# Reading a nanobody interface with a Kocuria transcriptional regulator

Our starting design was a nanobody of 121 residues, modelled against a transcriptional regulator from Kocuria, or possibly one domain of it. It met the target with all three CDR loops and part of its framework. Every structure and binding effect described here was predicted, and none was measured.

Target sequence: MQVYLSATEAAVRQGLTREGFYHRLRRYPLPPDAMIGKTKGWLPETIDAHAATIPPPGPPAHETRTPNPETP

Starting nanobody: QVQLQESGGGVVGPGGSLRLACAFSGRTSSILYLAWFRQTPGEERDFVAAINWPGGFTSYGDFVEGRFTITRDNAKNTVNLQMNFLKPEDTADYYCAAPAPGPGGRGKVYWGQGTQVTVSS

Folding the sequences together gives this model.
């Protein structure tokens, strides 16, 4: 039997409130793994993989390499 | 580990169409879903579309507005993105991504090298 996470459980797994999770899904949609009527469910591993697609805070997009490494 | 290779990018006029393909190989049984992202210099990655493996459910970014269709071909180990009615704002590098389970319950993402789409005269 497969156990699917609700949106609330998925949010907790990503370290977010339920509202934070839905806000994230507006920017980074995630297809459900299962549906009960209109209610979406996700496998835990799908939620973990989704979190890995969210860019961390990081350098500007133009920094594909350090502009001046003092040495080779 | 999973290897991804995008193809199908190019230059097209406004209103035109392109079909991108993402070929994947390696430990493909660990793939949970496949997604397309796009990025222009100086901007964050935008989500374009995703398709999962068990049910074939799809999701699209809001800007897609029904113009793009993501499909999979399990026999060829490819996922395709049909892009119609292309606009200049669709100009970007398009990346295929394979999010997968990682060690210790953490997720991992395999990325392709990208394929450039340019919509201009």
């Amino acid at each position: 039997m497969q156990v699917y996470l609700s949106a609330t459980e998925a949010a907790v797994r990503q370290g977010l409130t339920r509202e934070g999770f839905y806000h994230r899904l507006r920017r980074y949609p995630l297809p459900p793994d299962a549906m009960i009527g209109k209610t979406k469910g996700w496998l835990p591993e799908t939620i973990d993989a989704h979190a890995a697609t969210i860019p961390p805070p990081g350098p500007p997009a133009h920094e594909t390499r350090t502009p001046n490494p003092e040495t080779p | 580990q999973v290897q991804l290779q995008e193809s199908g990018g190019g230059v097209v006029g406004p209103g035109g169409s392109l079909r991108l393909a993402c070929a994947f190989s390696g430990r493909t049984s660990s793939i949970l879903y496949l997604a397309w992202f796009r990025q222009t210099p100086g901007e964050e990655r935008d989500f374009v579309a995703a398709i999962n493996w068990p049910g074939g459910f799809t999701s699209y970014g809001d800007f897609v507005e029904g113009r793009f269709t993501i499909t999979r071909d399990n026999a060829k180990n490819t996922v395709n993105l049909q892009m119609n009615f292309l606009k200049p704002e669709d100009t970007a590098d398009y990346y295929c991504a394979a999010p997968a389970p990682g060690p210790g319950g953490r997720g991992k993402v395999y990325w392709g090298q990208g394929t450039q789409v340019t919509v201009s005269s």

We number residues sequentially along each chain, without an antibody numbering scheme. In CDR1, Leu32 lay against the target's Glu45, and Tyr33 against its Leu30 and Thr46. CDR2 followed a proline-rich target loop: Ser59 met Pro29, Ala50 met Pro31, Asn52 hydrogen-bonded to the backbone of Pro32, and Phe57 covered Pro32 and the nearby Met35.

In CDR3, Pro99, Pro101 and Val109 rested along the target's helical stretch from Glu45 to Thr53. The framework added Phe37 against the target's Thr53, Phe47 against its Tyr28 and Pro29, and polar contacts from Arg45 and Asp46 to its Arg27.

Each mutant was made from the best nanobody so far, which we call the parent sequence.

## 1. Glycine 105 to arginine

In terms of predicted binding, changing glycine 105 to arginine made the nanobody superior to the parent sequence. This CDR3 glycine had only grazed the target's Asp48, whereas arginine lay against the target's Arg13. That put two positive charges close together, so charge pairing was an unlikely explanation. Perhaps the added contact helped, or the loop became less flexible without glycine. The substitution was carried forward.

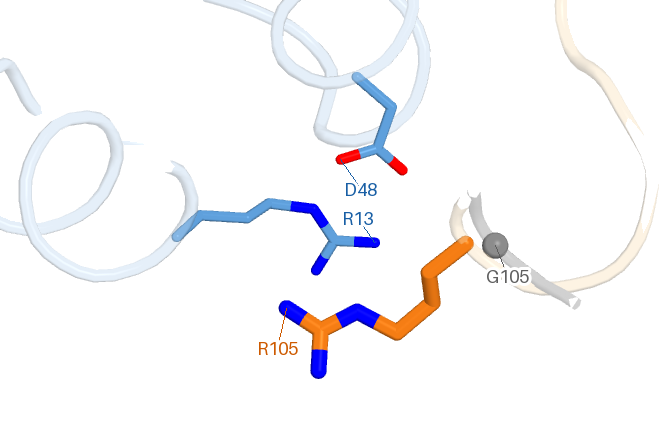
Glycine 105 to arginine, with the old side chain in gray, the new one in orange, and the target's Arg13 and Asp48 in blue. Here and below, any dashes link polar atoms that lie close in one sampled model; the description keeps to bonds found in a majority of the models.

## 2. Glycine 55 to serine

Changing glycine 55 to serine, in CDR2, yielded a far tighter predicted binder. Glycine had made no lasting contact with the target. Serine hydrogen-bonded to the backbone of the target's Pro32 and rested against its Asp33, and the binder's Asn52 also gained contact with Asp33. A small hydroxyl group seemed well suited to this exposed backbone, giving CDR2 another anchor. This mutant, carrying Arg105 and Ser55, became the parent sequence.

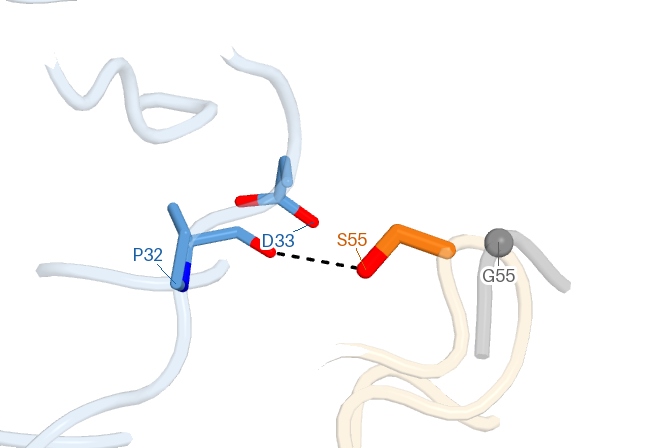
Glycine 55 to serine, shown with the target's Pro32 and Asp33.

## 3. Arginine 105 to serine

With arginine 105 changed to serine, modelled target engagement was comparable to that of the parent sequence. The CDR3 contact with the target's Arg13 disappeared, serine found no stable partner, and the nanobody shifted on the target. That contact was apparently dispensable, at least with Ser55 present in the binder. The parent sequence kept its arginine.

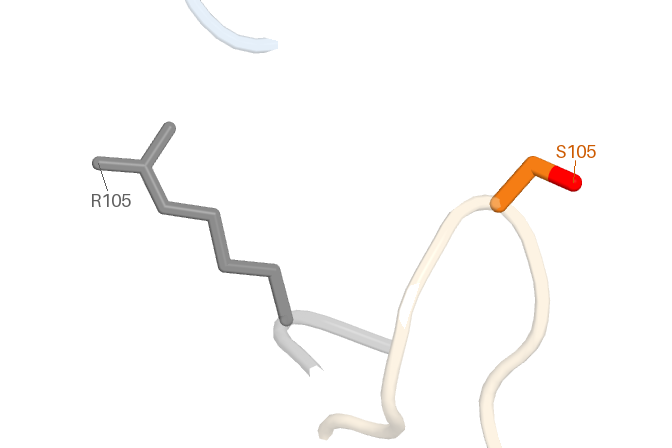
Arginine 105 to serine, with the old binder laid onto the new pose and no target residue near enough to draw.

## 4. Isoleucine 51 to valine

As for expected binding, isoleucine 51 to valine left the nanobody on par with the parent sequence. Both branched, hydrophobic side chains only brushed the target's Pro31, so shortening this CDR2 residue by one carbon changed little at the interface. Isoleucine stayed.

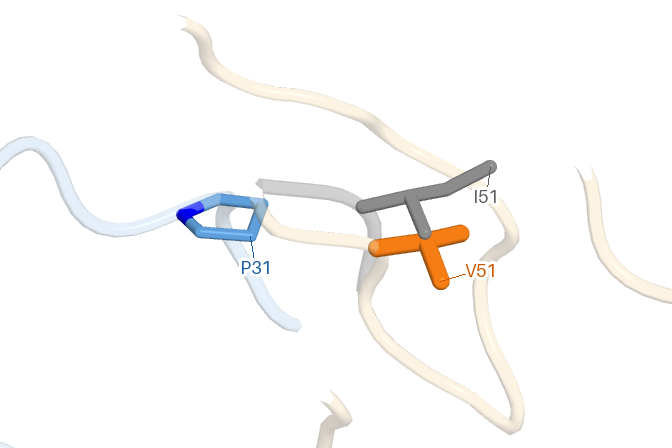
Isoleucine 51 to valine, beside the target's Pro31.

## 5. Lysine 108 to arginine

Lysine 108 to arginine, applied to CDR3, gave a binder predicted to be equivalent to the parent sequence. Lysine had made glancing contact with the target's Ala52 and Thr71, and arginine skimmed only Ala52. The charge was conserved, and neither side chain formed a salt bridge with the target. The substitution was left behind.

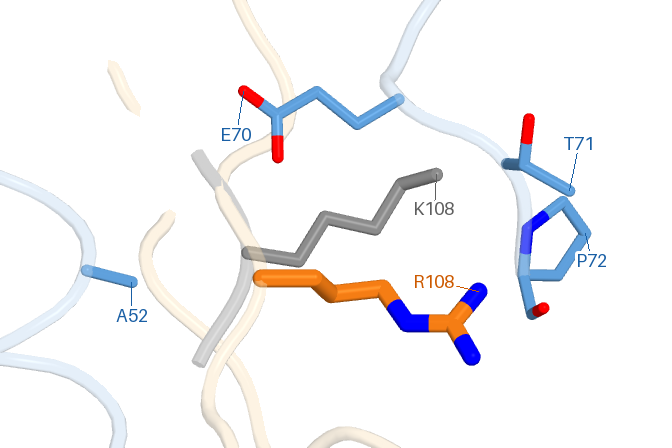
Lysine 108 to arginine, with the target's Ala52, Glu70, Thr71 and Pro72.

## 6. Leucine 32 to phenylalanine

Changing leucine 32 to phenylalanine had little effect on computed target engagement. The ring kept this CDR1 position's contact with the target's Glu45 and also reached its Leu43. Elsewhere, the binder's Tyr33 met the target's His50, its Arg105 met Asp48, and its Asn52 hydrogen-bonded to the backbone of Pro31. Notice that these extra contacts did not add up to a better prediction. Leucine was retained.

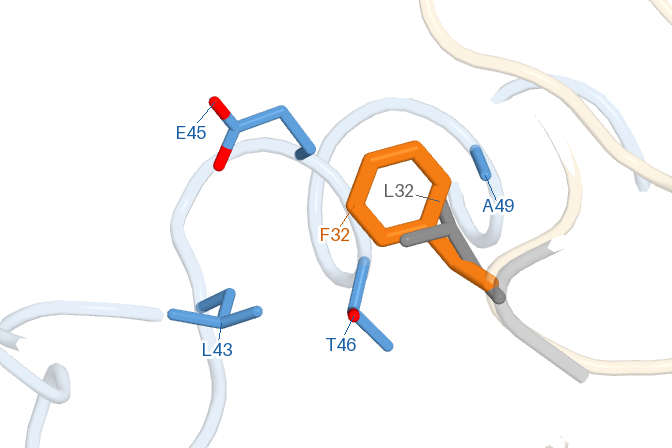
Leucine 32 to phenylalanine, with the target's Leu43, Glu45, Thr46 and Ala49.

## 7. Asparagine 52 to glycine

For binding the target, asparagine 52 to glycine was predicted to be inferior to the parent sequence. In the parent, this CDR2 asparagine nestled against the target's Pro31 and Asp33, and hydrogen-bonded both to Asp33 and to the backbone of Pro32. Glycine kept only a faint touch on Pro31. Losing the side chain presumably removed an anchor, and the mutant was set aside.

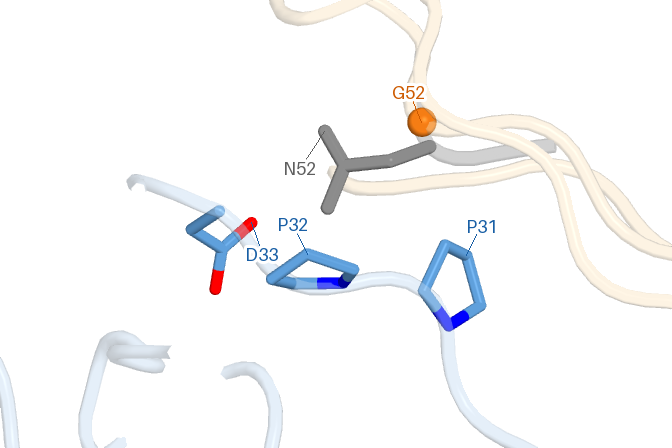
Asparagine 52 to glycine, with the target's Pro31, Pro32 and Asp33.

## 8. Proline 103 to glutamate

Proline 103 to glutamate produced a binder whose modelled strength roughly matched the parent sequence. Neither residue held a steady contact with the target. Trading a rigid ring for a flexible acid is a considerable chemical change, but this part of CDR3 seemed too little involved for it to matter. Proline remained.

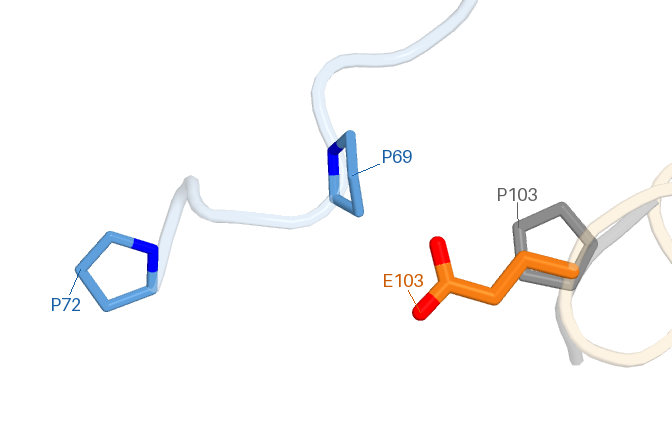
Proline 103 to glutamate, shown with the target's Pro69 and Pro72.

## 9. Asparagine 52 to isoleucine

Changing asparagine 52 to isoleucine reduced predicted engagement relative to the parent sequence. Isoleucine lay against the target's Pro31, Pro32 and Asp33, but its hydrocarbon side chain could not replace the amide's hydrogen bonds. The binder's Ser55 also lost its bond to Pro32 and its contact with Asp33, suggesting that the two CDR2 positions worked together. Asparagine was kept.

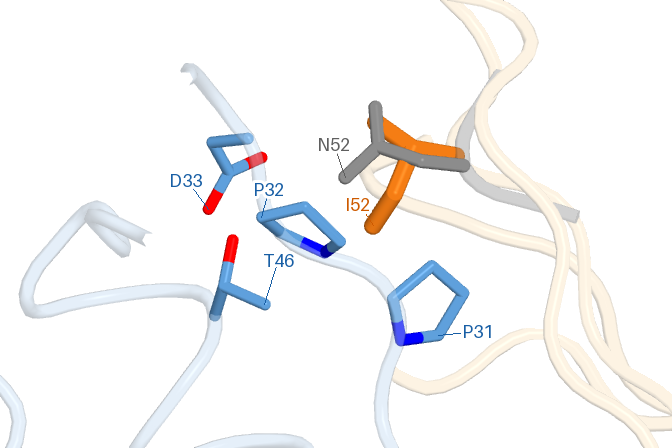
Asparagine 52 to isoleucine, with the target's Pro31, Pro32, Asp33 and Thr46.

## 10. Asparagine 52 to leucine

In terms of computed binding, asparagine 52 to leucine made the nanobody far inferior to the parent sequence. Leucine also touched the target's Pro31, Pro32 and Asp33 without hydrogen bonding. Farther away, the binder's Tyr33 lost contact with the target's Thr46, and framework Glu44 lost a salt bridge that it made to the target's Arg27 in the parent. A greasy side chain here may have disturbed how the whole nanobody sat. It was not adopted.

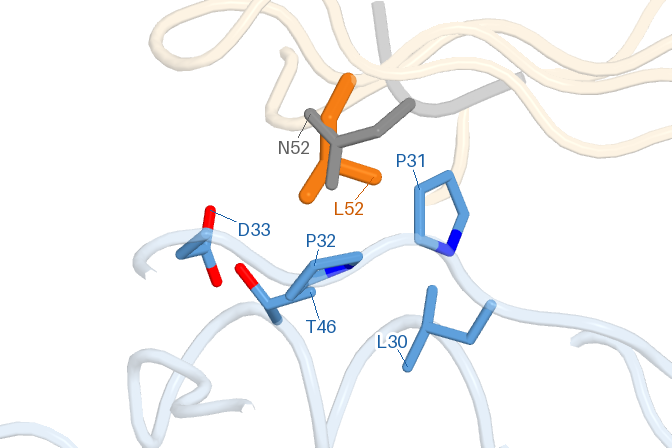
Asparagine 52 to leucine, with the target's Leu30, Pro31, Pro32, Asp33 and Thr46.

## 11. Serine 55 to aspartate

Serine 55 to aspartate yielded a far looser predicted binder. The hydrogen bond to the backbone of the target's Pro32 vanished, and contact with its Asp33 became marginal. The binder's Asn52 lost its hold on Asp33 too. A carboxylate cannot donate a hydrogen bond as a hydroxyl does, and it was probably repelled by the target's aspartate. Serine stayed.

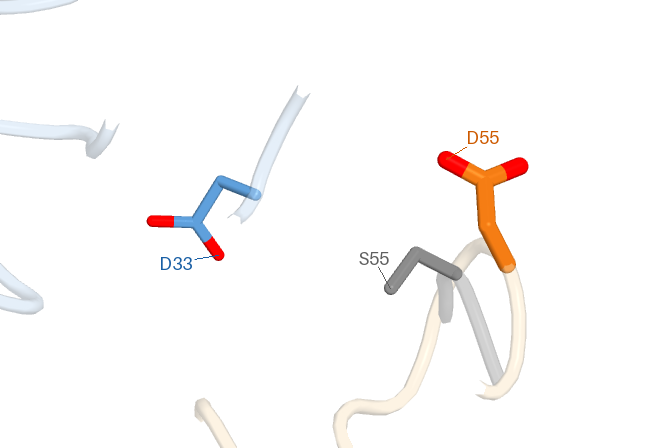
Serine 55 to aspartate near the target's Asp33, with the old binder laid onto the new pose.

## 12. Asparagine 52 to serine

With asparagine 52 changed to serine, expected engagement fell below that of the parent sequence. Serine preserved the hydrogen bonds to the target's Pro32 backbone and Asp33, along with the contact with Pro31. It no longer fitted snugly against Asp33, although the binder's Pro54 now did. Hydrogen bonding alone seemed insufficient, and asparagine's reach and shape may also have mattered. The parent sequence stood.

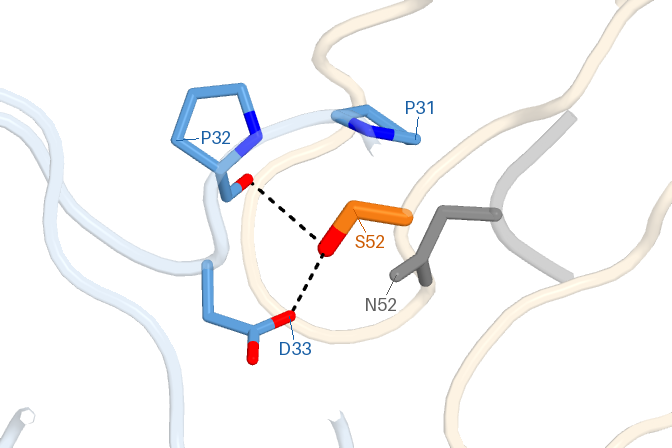
Asparagine 52 to serine, with the target's Pro31, Pro32 and Asp33.

## 13. Tyrosine 33 to phenylalanine

For predicted binding, tyrosine 33 to phenylalanine was far inferior to the parent sequence. This CDR1 ring still met the target's Leu30 and Thr46 and now reached Ala49 and His50, while the binder's Asn52 gained a hydrogen bond to the target's Pro31 backbone. These contacts did not explain the loss. The only group removed was the hydroxyl, which had shown no hydrogen bond to the target. Tyrosine was retained.

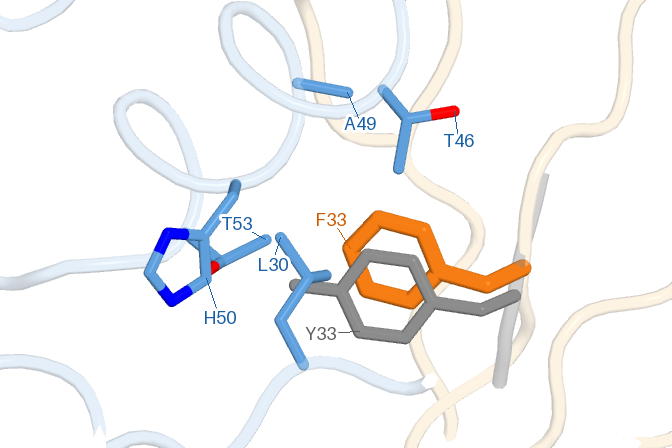
Tyrosine 33 to phenylalanine, with the target's Leu30, Thr46, Ala49, His50 and Thr53.

## 14. Tyrosine 33 to leucine

Tyrosine 33 to leucine gave a looser modelled binder than the parent sequence. Leucine maintained the contacts with the target's Leu30 and Thr46, and the binder's Asn52 again gained a bond to the target's Pro31 backbone. Once more the contacts offered no explanation. Both replacements lacked a hydroxyl, so that group may have had a subtler role. This mutant was dropped.

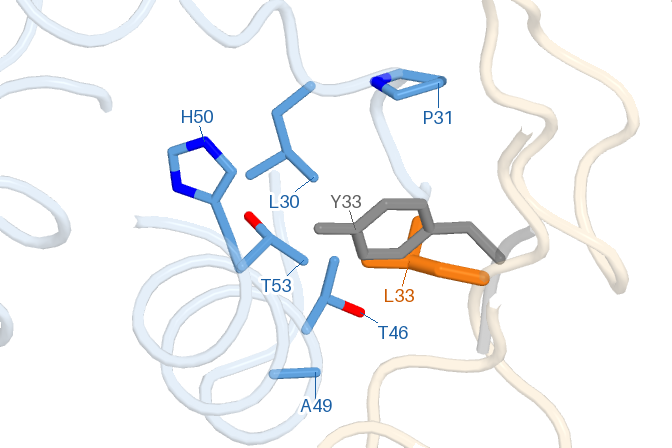
Tyrosine 33 to leucine, with the target's Leu30, Pro31, Thr46, Ala49, His50 and Thr53.

## 15. Alanine 50 to leucine

Changing alanine 50 to leucine greatly reduced predicted target engagement. This CDR2 alanine had sat directly against the target's Pro31. With leucine, the nanobody could not be placed reliably, so there were no new contacts to interpret. Most likely, the space accommodated a methyl group and little more. Alanine remained.

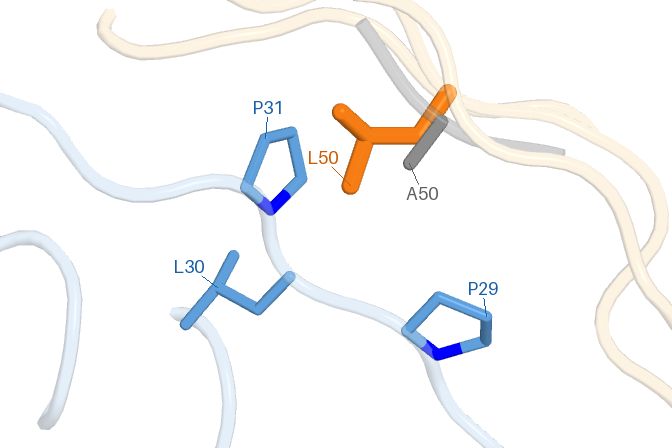
Alanine 50 to leucine, with the target's Pro29, Leu30 and Pro31.

## 16. Arginine 105 to tyrosine

In expected binding, arginine 105 to tyrosine put the nanobody on par with the parent sequence. Tyrosine lay against the target's Arg13 and Asp48 and removed the pairing of like charges, without a clear benefit. Arginine, serine and tyrosine thus fared alike, suggesting that replacing glycine mattered more than any particular contact. Arginine stayed.

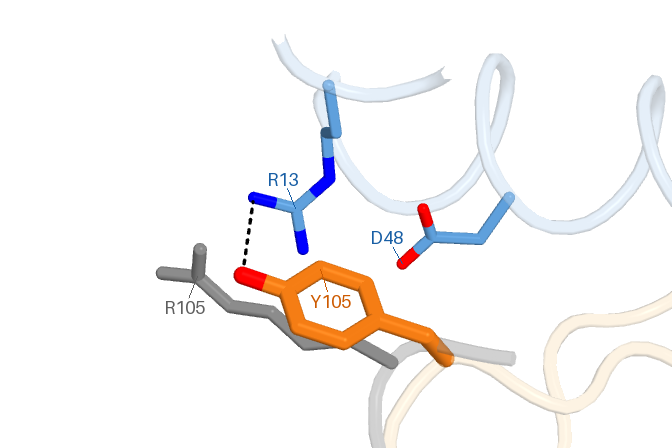
Arginine 105 to tyrosine, with the target's Arg13 and Asp48.

## The resulting design and what the target wants

The best design was mutant 2, which combined glycine 105 to arginine with glycine 55 to serine. It was predicted to bind far better than the starting nanobody, and its interface was modelled with confidence.

Final sequence: QVQLQESGGGVVGPGGSLRLACAFSGRTSSILYLAWFRQTPGEERDFVAAINWPSGFTSYGDFVEGRFTITRDNAKNTVNLQMNFLKPEDTADYYCAAPAPGPGRRGKVYWGQGTQVTVSS

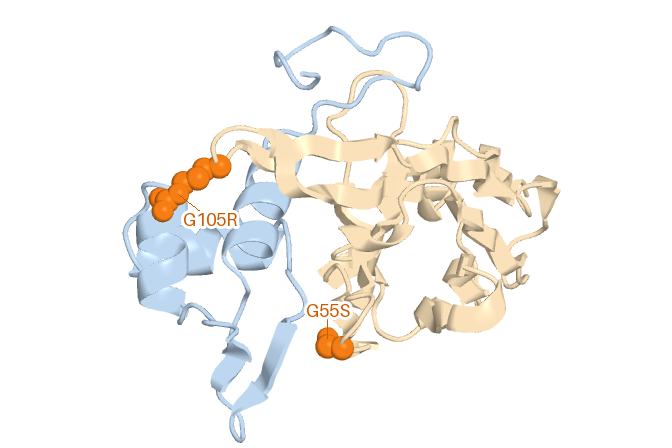
The whole final complex, with the target in pale blue, the binder in pale orange, and the binder's substituted Ser55 and Arg105 side chains as orange spheres.

So what did the predictions favor? Above all, they favored a close fit between CDR2 and the target's stretch from Pro29 to Asp33. On the binder, that meant a small alanine at 50, an asparagine at 52 supplying both shape and hydrogen bonds, and a serine at 55 bonding to the target backbone. They also favored tyrosine at 33 and, apparently, something other than glycine at 105.

Around that core, the binder's Phe37, Phe47, Phe57, Pro99, Pro101 and Val109 supplied nonpolar contact, and its Glu44 and Asp46 paired with the target's Arg27, though none of these was varied. The substitutions tried at binder positions 32, 51, 103 and 108 made little difference.

The predictions argued against bulk at 50, hydrophobic or shorter side chains at 52, a negative charge at 55, and purely nonpolar replacements at 33, even where the model showed more contacts.